# Tuning a nanobody against proteasome assembly chaperone 3

The target was proteasome assembly chaperone 3 from Chlorophyta: MAEAFPLRTQQFEATIAGVTTSFLLTAYADRILVVATQLGTLGTVLQARAEAALDSPASYSVDALLGRRGEPALDLAARRLAEELAAAGCRRPLLLCLGLREHSLAVVRPLVEAVLSHPVW

The starting nanobody was: QVKLEESGGGLVQAGGSLRLSCAASGRTFSILDMGWFRQTPGKERELVAAILWQLGLTHYADSVKGRFTISRDNAKSTVYLQMNSLKPEDTAVYYCAALLLTSLSYYWGPGTQVTVSS

The site was a largely hydrophobic sheet face carrying target Leu24, Tyr28, Leu33 and Val35, with Gln11 and Arg31 as polar landmarks. Target loops around Pro6, Asp30 and Leu42 bordered it. Numbering runs sequentially along each chain and follows no antibody scheme.

All structures and binding outcomes here were computational estimates, and none was measured. Each mutant was built on the best design so far, the incumbent, and compared with it.

## CDR3 and the target's loops

The first mutant combined p.Leu101Asp and p.Tyr106Ala in CDR3. Leu101 had rested against target Thr41 and Leu42, and Tyr106 against target Phe5. The pair was predicted to weaken binding, so the starting design stayed. No reliable pose emerged. Putting a charge beside target Leu42 may have been costly, but this could not be separated from the loss of the aromatic ring.

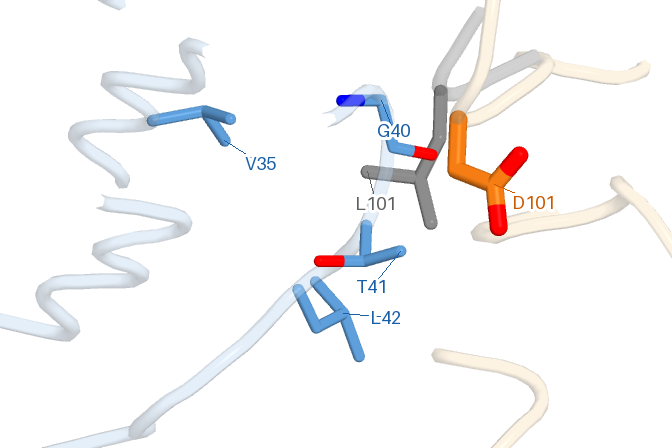
The p.Leu101Asp change is overlaid on the earlier pose near target Gly40, Thr41 and Leu42, with the old side chain gray, the new one orange and target residues blue. In every panel, a dashed line is a polar contact in that particular model; the text counts only contacts that most of the models share.

Next, p.Tyr106Arg alone replaced the ring that lay against target Phe5. This mutant was more likely to bind, by the model, and became the incumbent. Arg106 made no consistent contact with the target, so the contacts did not explain the gain. Its charged side chain may simply have suited an exposed position.

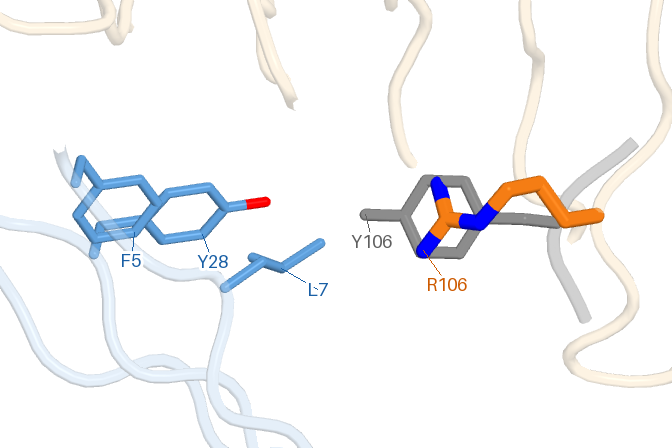
The p.Tyr106Arg change is shown with target Phe5, Leu7 and Tyr28.

## CDR1 and CDR2 around target Tyr28

In CDR1, p.Asp33Phe replaced an aspartate that hydrogen-bonded to target Tyr28. Predicted affinity was far lower, and the change was dropped. The model could not place this mutant with confidence. A carboxylate is a good acceptor for a tyrosine hydroxyl, whereas phenylalanine offers no equivalent and needs more room, so both lost bonding and crowding were plausible causes.

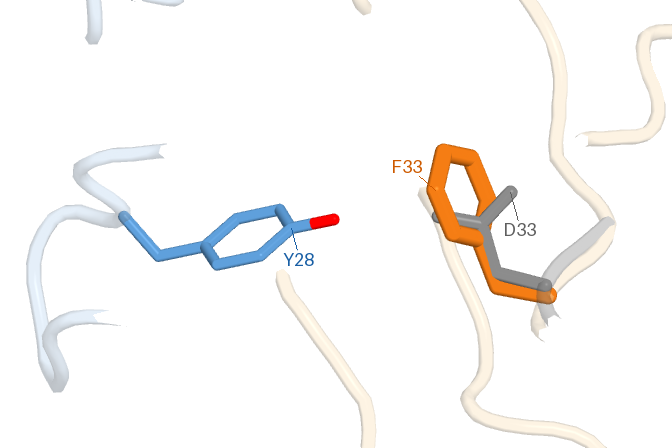
The p.Asp33Phe change is superimposed on the earlier pose beside target Tyr28.

The CDR2 changes p.Leu52Trp and p.Leu57Asp came together. Leu52 had only grazed target Tyr28, Leu33 and Leu95, while Leu57 lay against target Arg31. The combination was computed to be unfavorable and was set aside. Without a dependable pose, the cause stayed open: tryptophan may have been too large, or aspartate may have given up useful packing despite its complementary charge.

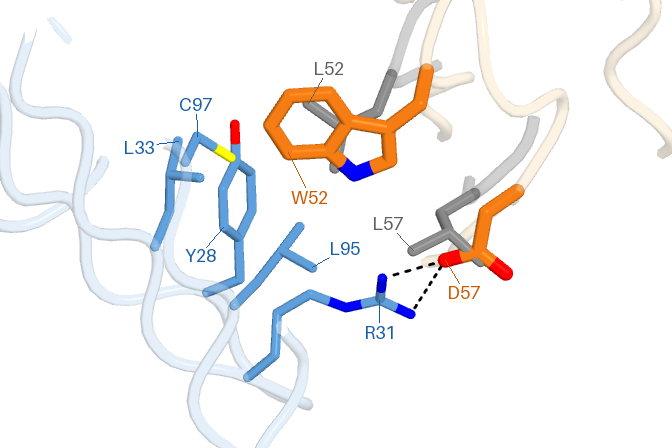
The changes p.Leu52Trp and p.Leu57Asp appear with target Tyr28, Arg31, Leu33 and Leu95.

## The middle of CDR3

With p.Thr102Gly, the binder lost a side chain at a position that just brushed target Gly40. Predicted affinity was essentially unchanged, and the incumbent kept its threonine. Gly102 made the same glancing contact, suggesting that the threonine side chain contributed little.

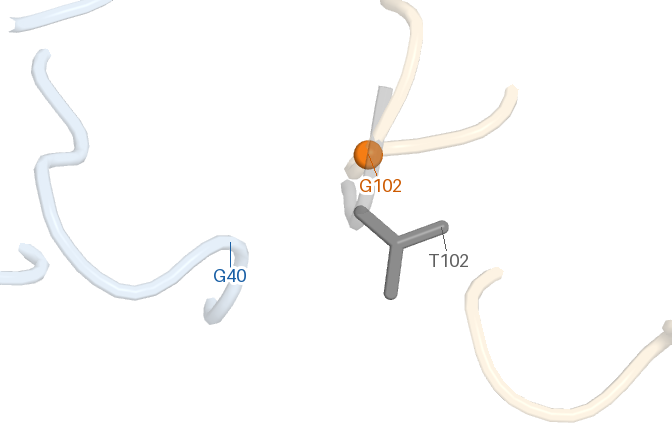
The p.Thr102Gly change is shown next to target Gly40.

Two positions along, p.Leu104Val altered a residue that packed against target Ser22 and Leu24 and made a backbone hydrogen bond to target Gln11. It was predicted to weaken binding greatly and was not kept. No trustworthy pose was obtained. Valine is hydrophobic too, but it is shorter and branches nearer the backbone, so it probably could not reach the sheet as leucine did.

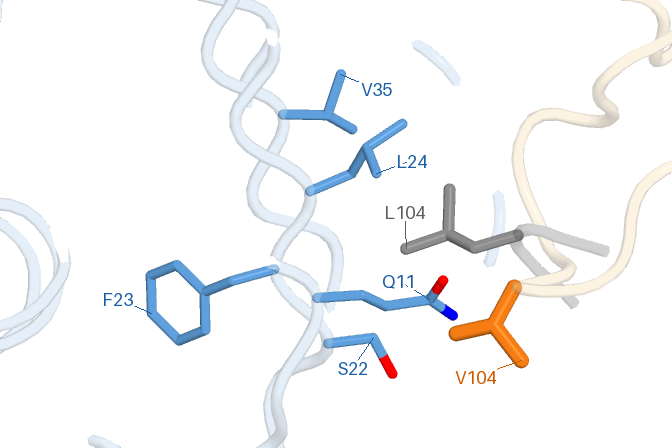
The p.Leu104Val change is laid over the earlier pose among target Gln11, Ser22, Phe23, Leu24 and Val35.

## CDR2 beside target Arg31

The change p.Leu57Thr put a small polar residue where leucine had leaned on target Arg31. By the model, this mutant was far less likely to bind, and Leu57 stayed. Its binding geometry was uncertain. Arginine has a hydrocarbon stem beneath its charged tip, and leucine may have covered that stem better than threonine could.

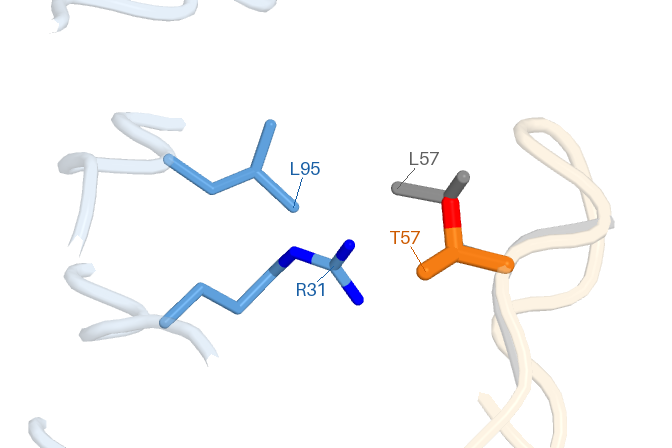
The p.Leu57Thr change is overlaid on the earlier pose near target Arg31 and Leu95.

Another mutant paired p.Leu57Glu with p.His59Arg. Both old residues had packed against target Arg31, and His59 also touched target Tyr28 and hydrogen-bonded to target Asp30 and Arg31. The pair was computed to be strongly unfavorable and was discarded. Although the new charges looked complementary to Arg31 and Asp30, no convincing complex resulted. Long, flexible side chains may have been poor substitutes for the original close fit, though neither change could be blamed individually.

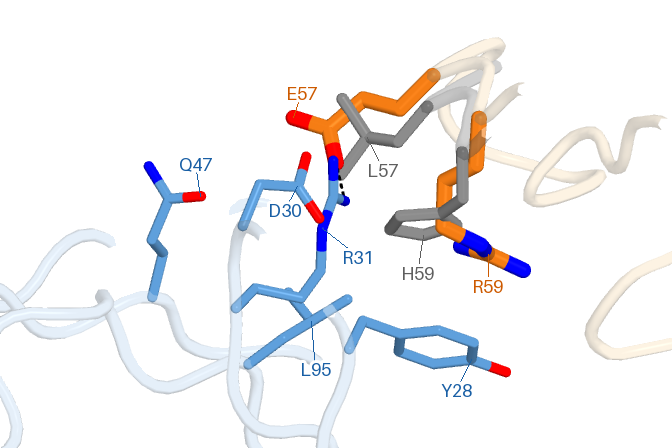
The changes p.Leu57Glu and p.His59Arg appear with target Tyr28, Asp30 and Arg31.

## CDR3 and CDR2 across the sheet

Then p.Thr102Ser was combined with p.Leu104Val. Thr102 had skimmed target Gly40, while Leu104 sat on target Ser22 and Leu24 with its backbone bonded to target Gln11. Predicted affinity fell sharply, leaving the incumbent in place. The pose was unresolved. Valine was the likelier cause, since it had produced a large predicted loss by itself.

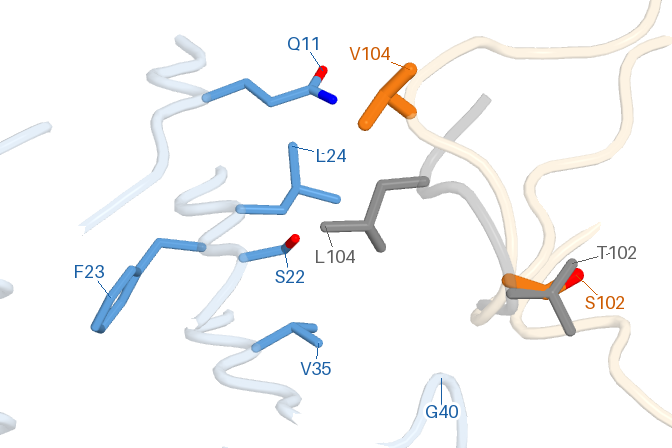
The changes p.Thr102Ser and p.Leu104Val are superimposed on the earlier pose with target Gln11, Ser22, Leu24 and Gly40.

The pairing of p.His59Phe and p.Leu104Gln involved two patches: target Tyr28, Asp30 and Arg31 for the histidine, and target Gln11, Ser22 and Leu24 for the leucine. The model rated this mutant much less likely to bind, and it was not carried forward. It could not be positioned reliably. Phenylalanine lacks histidine's hydrogen-bonding nitrogens, and glutamine brings a polar amide to a greasy surface, so either or both could have been responsible.

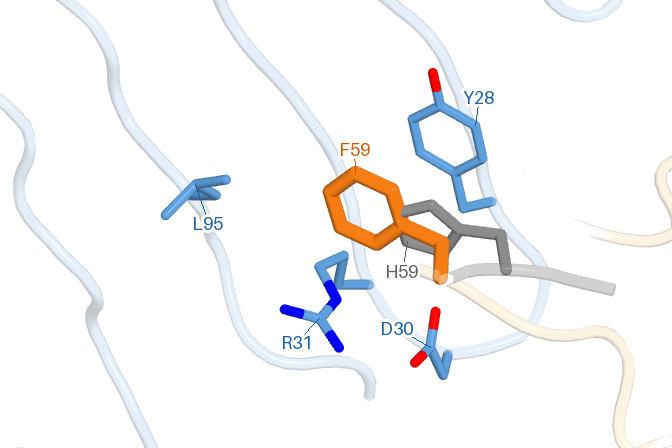
The p.His59Phe change is shown with target Tyr28, Asp30, Arg31 and Leu95.

## Along CDR3

The change p.Leu101Tyr placed an aromatic ring where leucine had met target Thr41 and Leu42. It was predicted to strengthen binding, and this mutant took over as incumbent. Tyr101 kept both contacts and added target Gly40, so the broader side chain probably covered more of that loop.

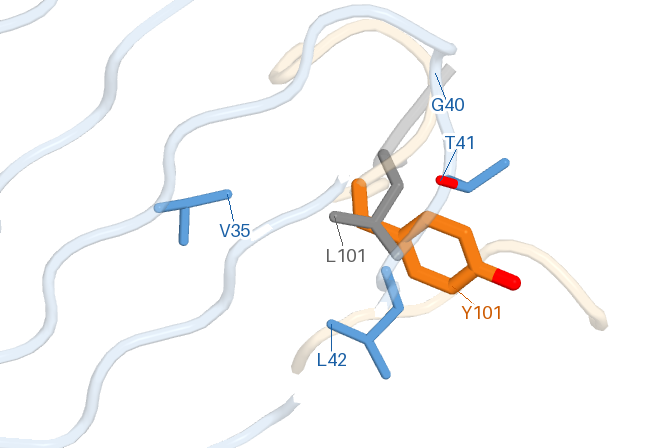
The p.Leu101Tyr change appears with target Val35, Gly40, Thr41 and Leu42.

On that background, p.Ser103Asn replaced a serine that was by then only in marginal contact with target Gln11. Predicted affinity was higher, and Asn103 was adopted. The asparagine touched Gln11 just as lightly, so the contacts offered no clear explanation.

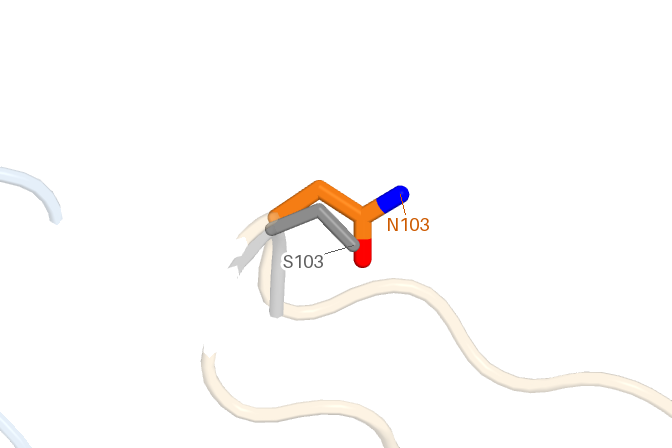
The p.Ser103Asn change is shown with no target residue near enough to draw.

Next came p.Ser105Arg, at a position with no persistent target contact. It was computed to be about neutral, and Ser105 was retained. Arg105 found no steady partner either, while binder Gln54 and Leu55 lost their packing against target Leu66. Position 105 probably faced solvent, where either side chain could be accommodated.

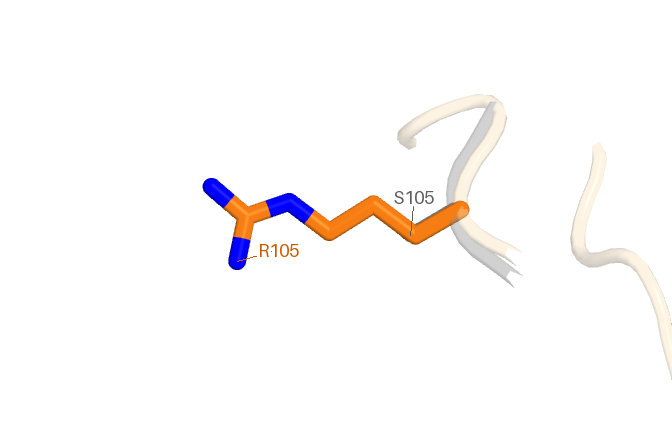
The p.Ser105Arg change is shown without target residues, as none lay close enough.

## CDR1 and CDR3 near target Tyr28 and Leu24

The change p.Asp33Glu lengthened the acid that hydrogen-bonded to target Tyr28. The mutant was about as likely to bind as the incumbent, by the model, and was not adopted. Glu33 preserved the bond. Elsewhere, binder Leu32 gained packing against target Val35, binder Leu55 traded target Leu66 for Val45, and binder Gln54 lost target Leu42. Set beside the phenylalanine result, this suggested that the hydrogen-bonding group mattered more than its exact reach.

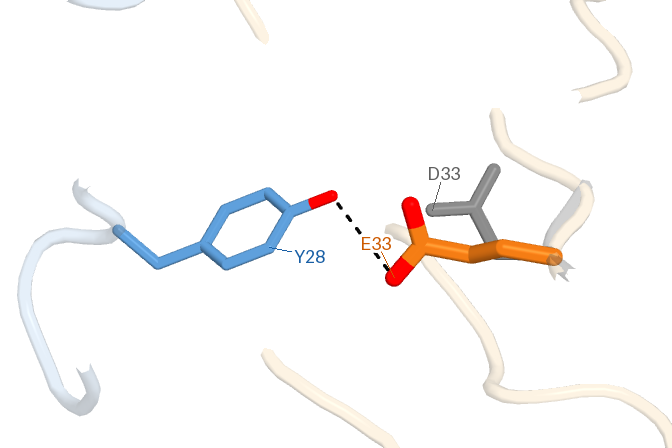
The p.Asp33Glu change is shown beside target Tyr28.

In CDR3, p.Leu99Ile came with the reversion p.Tyr101Leu. Leu99 had lain against target Leu24, and Tyr101 against target Thr41 and Leu42. Together they were computed to be favorable, giving a new incumbent. Both new residues kept those partners, and binder Asn103 gained a backbone hydrogen bond to target Gln11. Meanwhile, binder Phe37 lost target Phe5 and Pro6, and binder Gln54 lost target Leu66.

Isoleucine's beta branching favors an extended backbone and may have settled the loop against the target. Neither change was tested alone on this background, however, so the credit belonged to the pair.

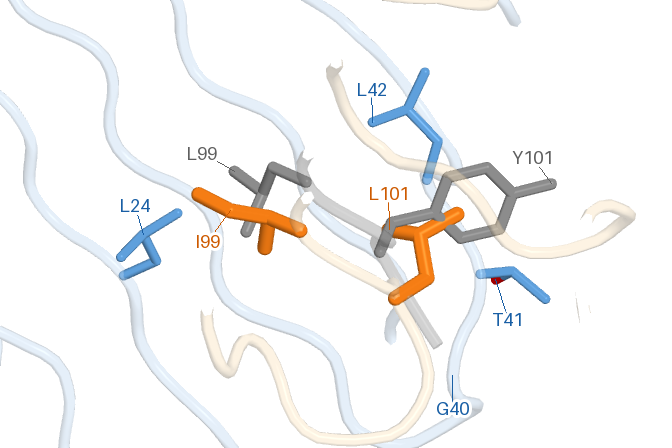
The changes p.Leu99Ile and p.Tyr101Leu appear with target Leu24, Gly40, Thr41 and Leu42.

Then p.Asp33Glu was tried with p.Ile99Val. Asp33 had been bonded to target Tyr28, and Ile99 packed against target Leu24. The pair was predicted to strengthen binding, and both changes were kept. Glu33 held the hydrogen bond, Val99 only grazed Leu24, and binder Ala50 gained packing against Tyr28. A longer acid and a smaller hydrophobic residue may have let the binder sit a little differently. Glutamate had been neutral earlier, which hinted at a role for valine or for the combination, but valine was never tested alone.

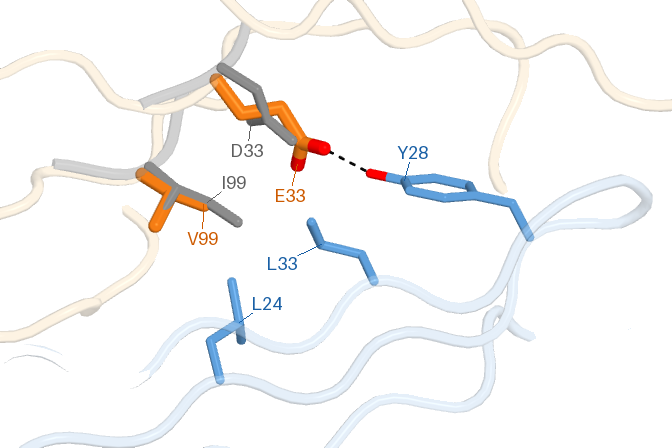
The changes p.Asp33Glu and p.Ile99Val appear with target Leu24, Tyr28 and Leu33.

## The whole interface

That mutant was the best design overall: QVKLEESGGGLVQAGGSLRLSCAASGRTFSILEMGWFRQTPGKERELVAAILWQLGLTHYADSVKGRFTISRDNAKSTVYLQMNSLKPEDTAVYYCAAVLLTNLSRYWGPGTQVTVSS

It differed from the start by p.Asp33Glu, p.Leu99Val, p.Ser103Asn and p.Tyr106Arg. Its predicted affinity was far higher, and its interface was modelled with confidence.

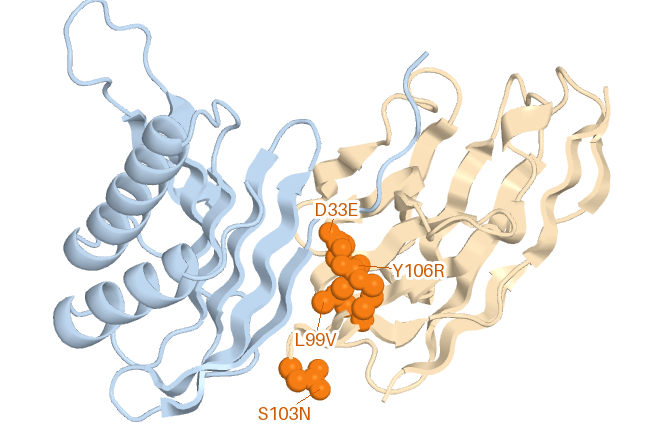
The final complex is shown with the target pale blue, the binder pale orange and the side chains that differ from the start as orange spheres.

The predictions favored hydrophobic coverage of the sheet. Binder Leu104 ended up against target Ser22, Phe23, Leu24, Val35 and Thr37, and binder Leu52 against target Leu33. Leucine or tyrosine at binder position 101 suited the target's Thr41–Leu42 loop, while framework residues Phe37, Glu44 and Leu47 covered the target's Pro6–Leu7 stretch.

Around target Tyr28 and Arg31, the predictions favored an acid at binder position 33, leucine at 57 and histidine at 59, although His59 was only ever replaced in double mutants. In CDR3, they favored asparagine at 103, whose backbone bonded to target Gln11, and arginine at 106. A beta-branched hydrophobic residue at 99 featured in both favorable pairs, while positions 102 and 105 tolerated the single changes tried.

By the model, the clearest things to avoid were phenylalanine at 33, threonine at 57 and even the conservative valine at 104. Mutants that swapped a packing leucine for a charged or polar residue were consistently computed to be unfavorable, even with an opposite charge nearby on the target.